Researcher: The target is the acetate operon repressor from Caenimonas soli: MRGLRHAVLTELVARVGETCNFTTLDGVDVLYLDRVEAPWPWRLQLDVGVHVPLHCTASGKLFLALMTHERRARVLGQLALARLTPNTLTTAAALREDCERTAANGYAVDREEFIAGLIAVAVPVRDAAGEVRAAMAVHGPIARLSLEQMLGHLPALNEAAARMSLLL

The starting minibinder is: SASAENAEMLAFLYQWLFQLQYFKANGLLSDPEYRELRRRIQRAMRRVEGGGHTEHAFDALQAAFSELFRRLARRSR

The predicted pose of the binder on its target:
């Protein structure tokens, strides 16, 4: 299964030309399960097994948006909501509003909220029962990519997520 | 192109230089660590501007950034 999931990620990166990752929710953090890098000079080295914040990553905000209301409220009460850039959402109210948009759209967006200069988009990977088990995300630099260009990758990202759902 | 890749690298180094202040403000970086990383980033920027090769210094900076994000993850609870 791990090799097959890695192949899905590799094919996605070849198609979109940007770094992609495969993540899951682990307690109150995002856990990197796998990633494939595009051959760009700037590459943040977040290895498999690294945890990243829930409130300011595309995958993290996706997981927050798709939790029950009760679980989301509990999780947000545990988080420090550290400001990492001018764009980081640092209040429960701002995150709740973002979660409403994310749930309505079926994808989450991180616009320089985690890393200045980076934008990311994430979509859910669901099991056969429809439960969110993981996320697939693409990220790239705002120096060459607009949000519109990143959202143009949604068909490829959703197709990869559907393939990944068969490999959970 | 090499020129486009250098421009992208400079933009990232500048953004990272700016973001470093937030890591310091969050207590994830001491004053001496902040000054050392700031100096290393500024050196890397000058080498890229001068057309120099910075791959080794760039890899070391990426490792340092990764450690700051790992410190953040340990504190997010």
């Amino acid at each position: 299964m791990r090799g097959l999931r890695h192949a899905v990620l590799t094919e996605l990166v070849a198609r979109v030309g940007e770094t992609c990752n495969f993540t899951t929710l682990d307690g109150v953090d995002v856990l990197y399960l796998d990633r494939v890098e595009a051959p760009w000079p700037w590459r943040l080295q977040l290895d498999v097994g690294v945890h990243v914040p829930l409130h300011c990553t595309a995958s993290g905000k996706l997981f927050l948006a798709l939790m029950t209301h009760e679980r989301r409220a509990r999780v947000l009460g545990q988080l420090a909501l550290a400001r990492l850039t001018p764009n980081t959402l640092t209040t429960a109210a701002a995150l709740r509003e973002d979660c409403e948009r994310t749930a309505a759209n079926g994808y989450a967006v991180d616009r320089e909220e985690f890393i200045a200069g980076l934008i990311a988009v994430a979509v859910p990977v669901r099991d056969a029962a429809g439960e969110v088990r993981a996320a697939m995300a693409v990220h790239g630099p705002i120096a060459r990519l607009s949000l519109e260009q990143m959202l143009g990758h949604l068909p490829a990202l959703n197709e990869a997520a559907a393939r990944m759902s068969l490999l959970l | 192109s090499a020129s486009a890749e250098n421009a992208e690298m400079l933009a990232f180094l500048y953004q990272w230089l700016f973001q470093l202040q937030y890591f310091k403000a969050n207590g994830l970086l001491s004053d001496p660590e902040y000054r050392e990383l700031r100096r290393r980033i500024q050196r890397a920027m000058r080498r890229v501007e001068g057309g120099g090769h910075t791959e080794h210094a760039f890899d070391a900076l990426q490792a340092a950034f990764s450690e700051l994000f790992r410190r953040l993850a340990r504190r997010s609870r």

Modeller: All structures and binding effects here are computed estimates, with no experimental test behind them.

Researcher: What does Q15H/Y22F/Q62N/S66G do to the binder?

Modeller: It is expected to help, and becomes the parent sequence. Binder H15 adds target G117 to its contact with A116, and F22 covers target R83 through P86 as tyrosine did. N62 keeps the hydrogen bond to the target's R43 backbone, while G66 gives up the one to Q45. No single change can take the credit.

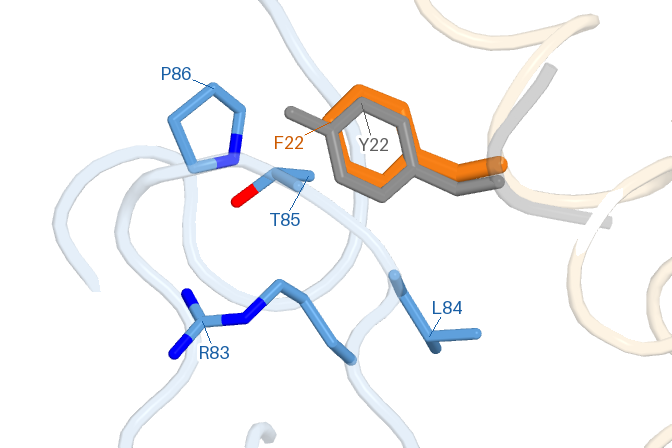
Y22F beside target R83 through P86, with the old side chain gray, the new one orange and target residues blue. Here and below, any dashes link polar atoms that lie close in one sampled model; only those that persist from model to model count as bonds in the text.

Researcher: How about H15Y/Q19M/F69M?

Modeller: Predicted binding is much weaker, with no reliable placement of the binder. Methionine cannot reproduce Q19's hydrogen bonds to the target backbone at L84, F114 and A116. That may contribute, though either of the other changes could too.

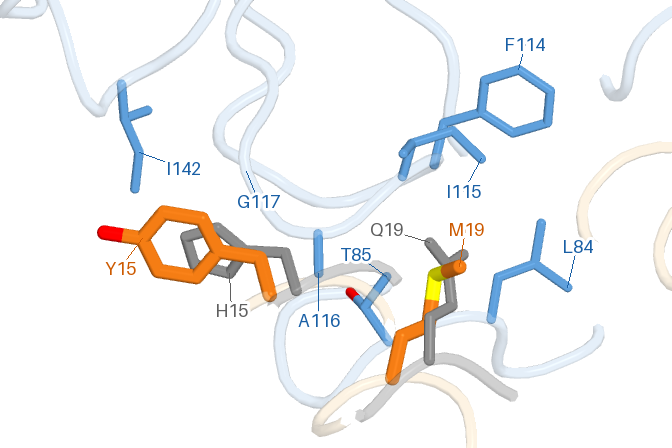
Q19M and H15Y near target L84, F114, A116 and G117.

Researcher: And F18R/F58Y/D59F/L72M?

Modeller: This is expected to hurt badly. Binder Y58 gains a hydrogen bond to the target's R43 backbone, but F59 forfeits the salt bridge to R43. R18 loses phenylalanine's contact with target P86, and M72 lets go of target P53. The losses probably outweigh the gain.

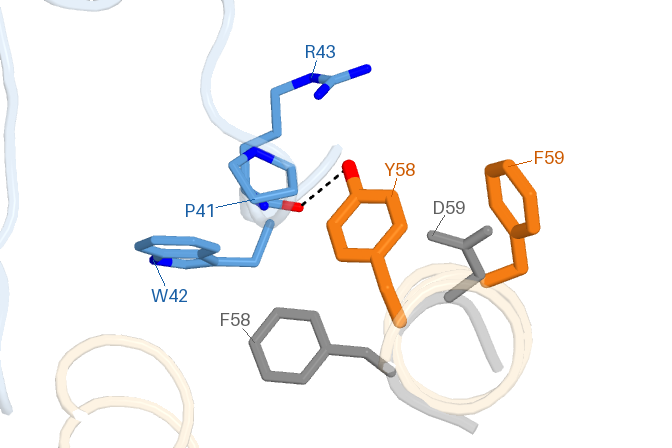
F58Y and D59F beside target P41, W42 and R43.

Researcher: What happens with F22N/F58R/F69W/A73H?

Modeller: Predicted binding weakens sharply, and the complex is too uncertain to interpret. In the parent sequence, F22 lies over target R83 through P86, F58 against W42, and F69 against L46, F114 and I115. Replacing these with polar or bulkier side chains plausibly spoils the fit.

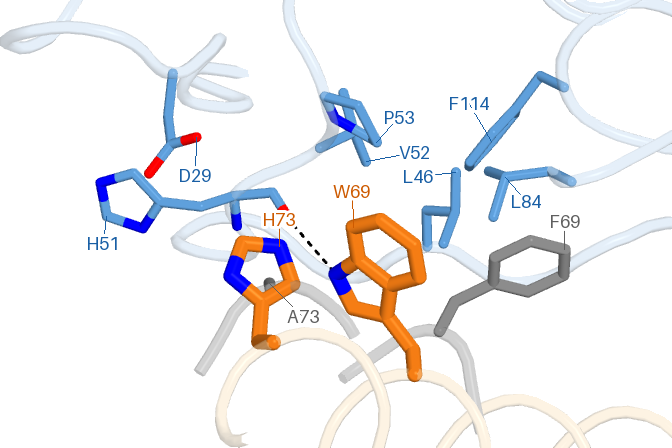
F69W and A73H near target L46, H51, P53 and F114.

Researcher: What about F12Y/H15W/F58M/A63Y?

Modeller: That is expected to hurt greatly, again leaving no dependable binding arrangement. Binder positions 12, 15 and 63 all grow, beside target W42, A116 and Q45 respectively. Crowding is possible, but that is only an inference.

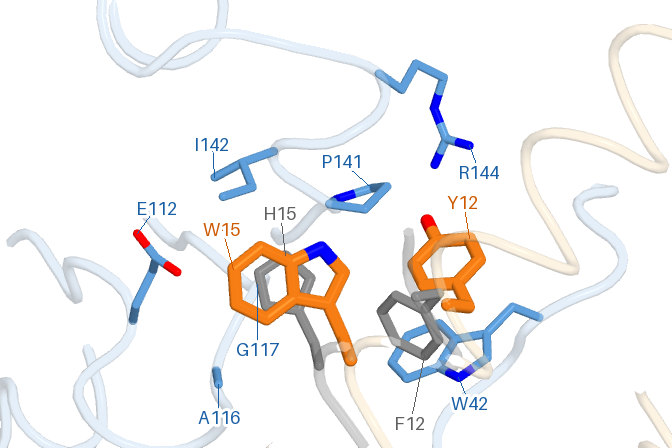
H15W and F12Y near target W42, A116, G117 and P141.

Researcher: How does L28Y/F69L/R70Q/A73Y compare?

Modeller: Predicted binding is stronger, so this becomes the parent sequence. On the binder's third helix, A73 touched only target H51; Y73 spreads across H51, V52 and P53 and hydrogen bonds to D29. Y28, in a binder loop, bonds to the target's R83 backbone, and Q70 to the H51 backbone. The smaller L69 retains only target I115, but together the new contacts appear to compensate.

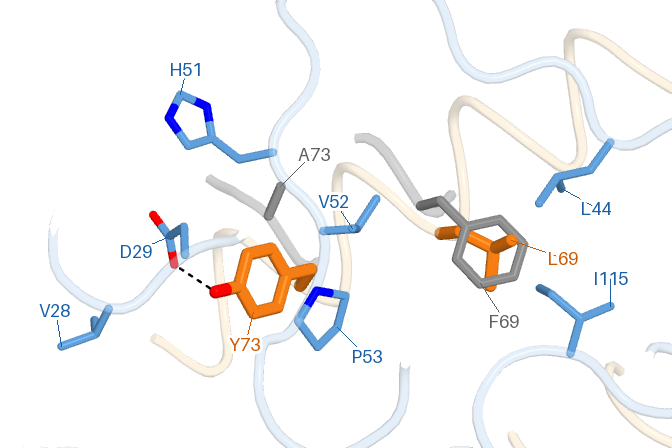
A73Y and F69L near target D29, H51, V52, P53 and I115.

Researcher: Then what does E5L/Y28W/G66S/Y73V do?

Modeller: It is expected to hurt. Binder L5 adds contact with target W40, and S66 restores the bond to the Q45 backbone. However, W28 loses the hydrogen bond to target R83, and V73, though still against target H51 through P53, no longer reaches D29. The tyrosine hydroxyls may be what this variant misses.

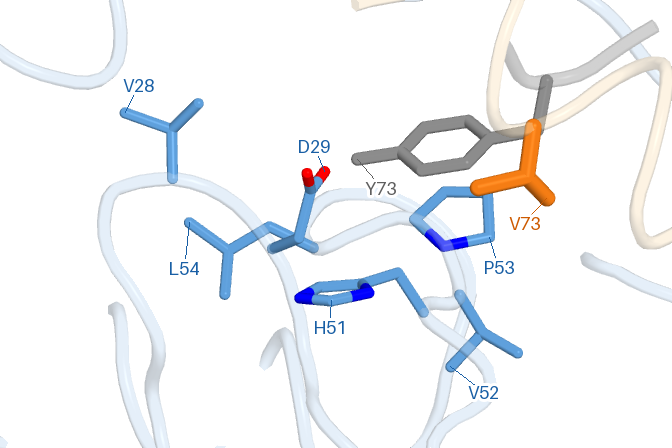
Y73V beside target D29, H51, V52 and P53.

Researcher: What about Q19A alone?

Modeller: Predicted binding is weaker. From the binder's first helix, glutamine reaches the target backbone at L84, F114 and A116, whereas alanine makes no lasting contact. This suggests that a long side chain ending in an amide suits those backbone groups.

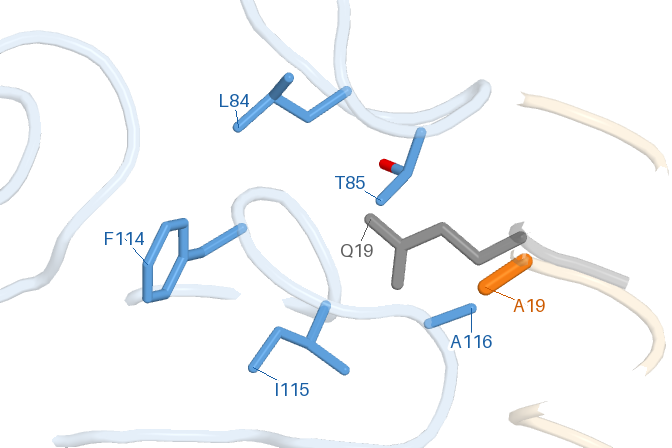
Q19A near target L84, F114, I115 and A116.

Researcher: And F23Y alone?

Modeller: That is expected to hurt. Either ring rests against target L84, but with tyrosine, binder Q19 loses its bond to the L84 backbone. The hydroxyl may disturb this hydrophobic corner, although the contacts leave the cause uncertain.

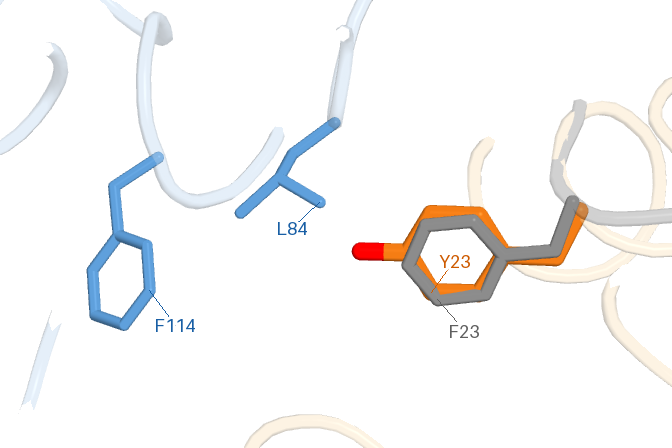
F23Y beside target L84 and F114.

Researcher: Could Y73K pair with the target's D29?

Modeller: Predicted binding is far weaker. Lysine touches target D29 and H51 but forms no salt bridge, and tyrosine's hydrogen bond and its contacts with V52 and P53 disappear. A complementary charge seems a poor substitute for a broad ring with a well-placed hydroxyl.

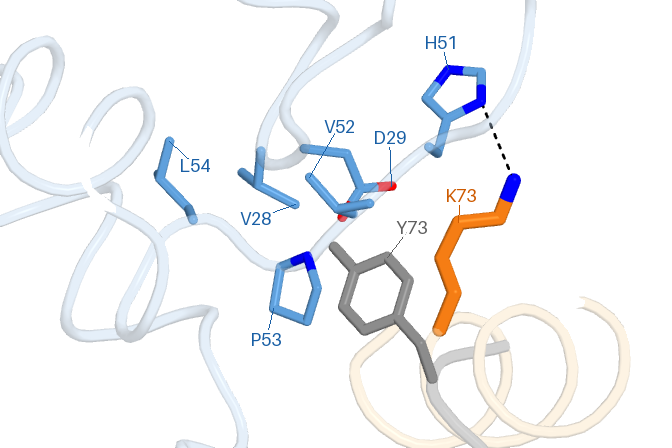
Y73K beside target D29, H51, V52 and P53.

Researcher: What is the prediction for E8M/M9E/N62D/S76T?

Modeller: The combination is expected to hurt. Binder M8 loses the salt bridge to target R144, E9 puts a charge against target W42, and D62 shifts from W42 to Q45. T76 sits closer against target A82 than serine did. The individual effects cannot be separated here.

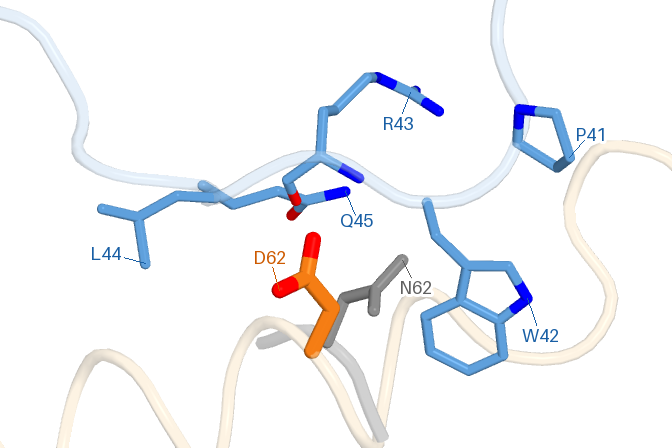
N62D beside target P41 through Q45.

Researcher: How does A11E/F12I/L72V fare?

Modeller: Predicted binding is stronger, and these changes enter the parent sequence. Binder E11 meets target A143, which alanine only grazed. I12 keeps target W42 and trades L118 for P141, so a branched aliphatic side chain appears to serve here. V72 only brushes target L84. Binder N62 also gains a bond to the target's P41 backbone, while Q19 loses its bond to F114.

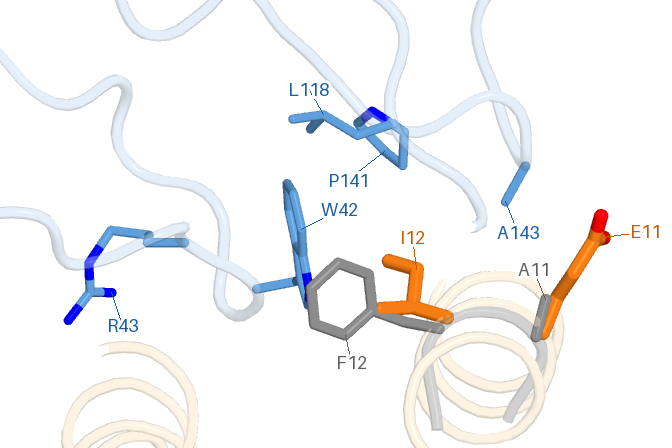
F12I and A11E near target W42, L118, P141 and A143.

Researcher: What about Q19N/F22I/G66E?

Modeller: It is expected to hurt severely, and the binder docks differently. N19 bonds to target R35 instead of the L84 and A116 backbone. I22 leaves target R83 through P86 for V50, V52 and F114, and E66 finds no stable partner. The shorter amide and missing ring may no longer hold the first helix in place.

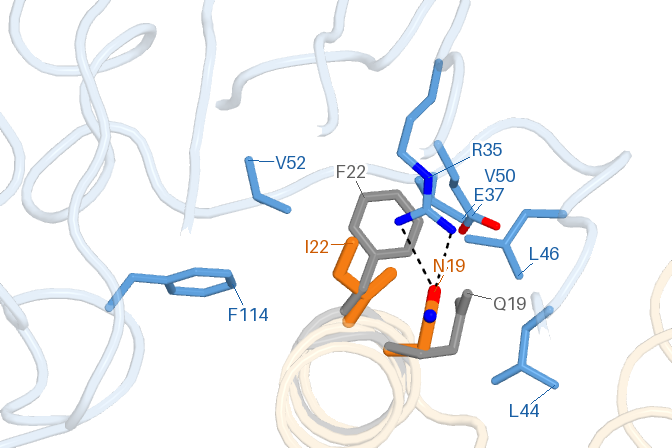
F22I and Q19N near target R35, V50, V52 and F114, with the parent binder overlaid on the variant's pose.

Researcher: And L69R by itself?

Modeller: Predicted binding is much weaker. Arginine touches more of the target, adding L84 and F114 to I115, but these are all hydrophobic. The likely cost is burying a charge with no partner.

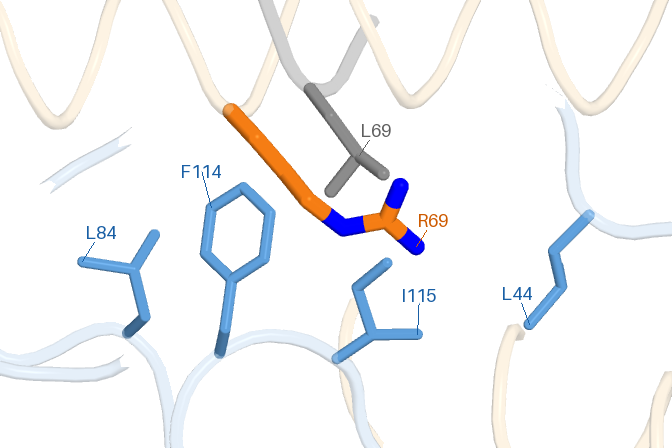
L69R among target L44, L84, F114 and I115.

Researcher: What does E8L/F22L/A63G/Y73E do?

Modeller: It is expected to hurt considerably, and no trustworthy pose emerges. Binder L8 cannot make the salt bridge to target R144, L22 removes the ring lying over target R83 through P86, and E73 would bring a negative charge near target D29. Any of these could contribute.

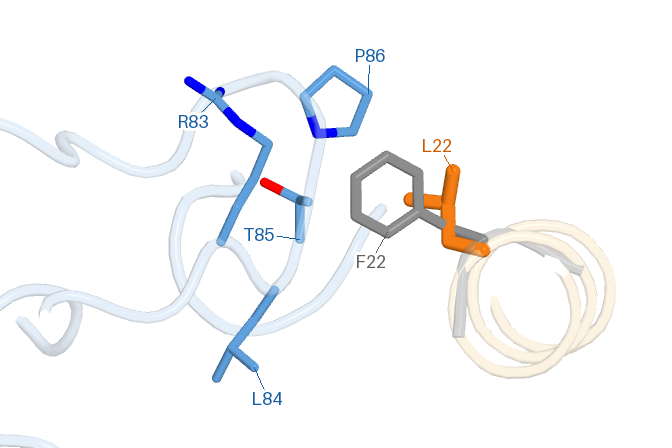
F22L near target R83 through P86, with the variant overlaid on the parent sequence's pose.

Researcher: What about S76T on its own?

Modeller: It is expected to help, and is kept. Near the end of the binder's third helix, serine only skims target A80, A82 and L84. Threonine settles against A82, probably through its extra methyl group. The earlier setback with E8M/M9E/N62D/S76T therefore likely came from the other changes.

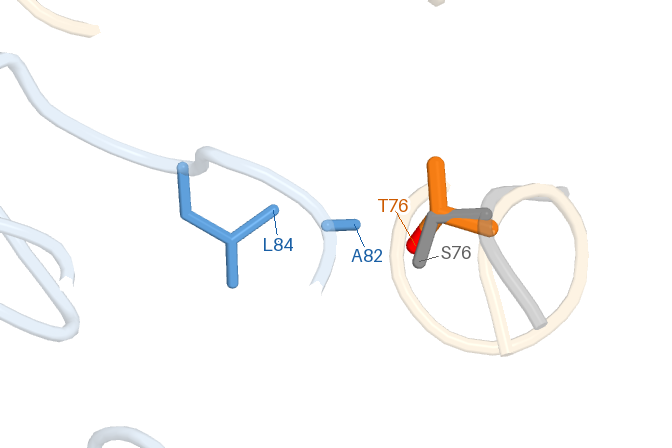
S76T beside target A82 and L84.

Researcher: Which design is best overall?

Modeller: That last variant, whose predicted binding is far stronger than the start's, with a confidently modelled interface: SASAENAEMLEILYHWLFQLQFFKANGYLSDPEYRELRRRIQRAMRRVEGGGHTEHAFDALNAAFGELLQRVYRRTR

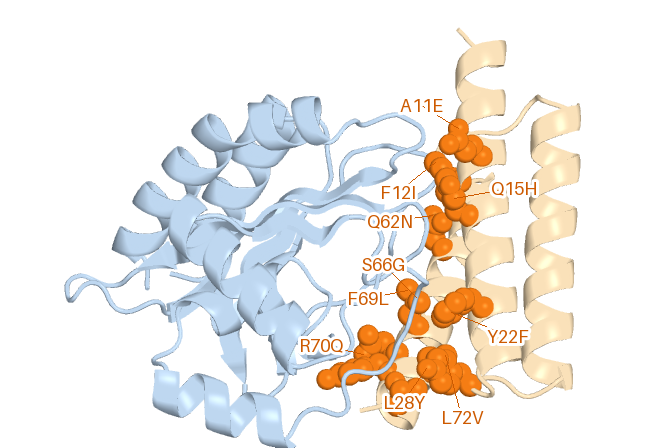
The final complex, with the target pale blue, the binder pale orange and side chains that differ from the start as orange spheres.

Researcher: So what does this target want from a binder?

Modeller: On the binder's first helix, the predictions favor glutamine at 19 for the target backbone at L84 and A116, an aromatic ring at 22 over R83 through P86, and phenylalanine at 23 against L84. On the third helix, they favor tyrosine at 73 for target D29 and H51 through P53, a hydrophobic residue such as leucine at 69 against I115, and threonine at 76 against A82.

With support only from combined changes, they also favor binder I12 against target W42, H15 beside A116, and Y28, N62 and Q70 for backbone hydrogen bonds. Acidic residues at binder positions 8 and 59 pair with target R144 and R43.

The predictions argue against shortening Q19, adding a hydroxyl at 23, replacing the rings at 22 or 73, and placing a positive charge at 69, even when it adds contacts.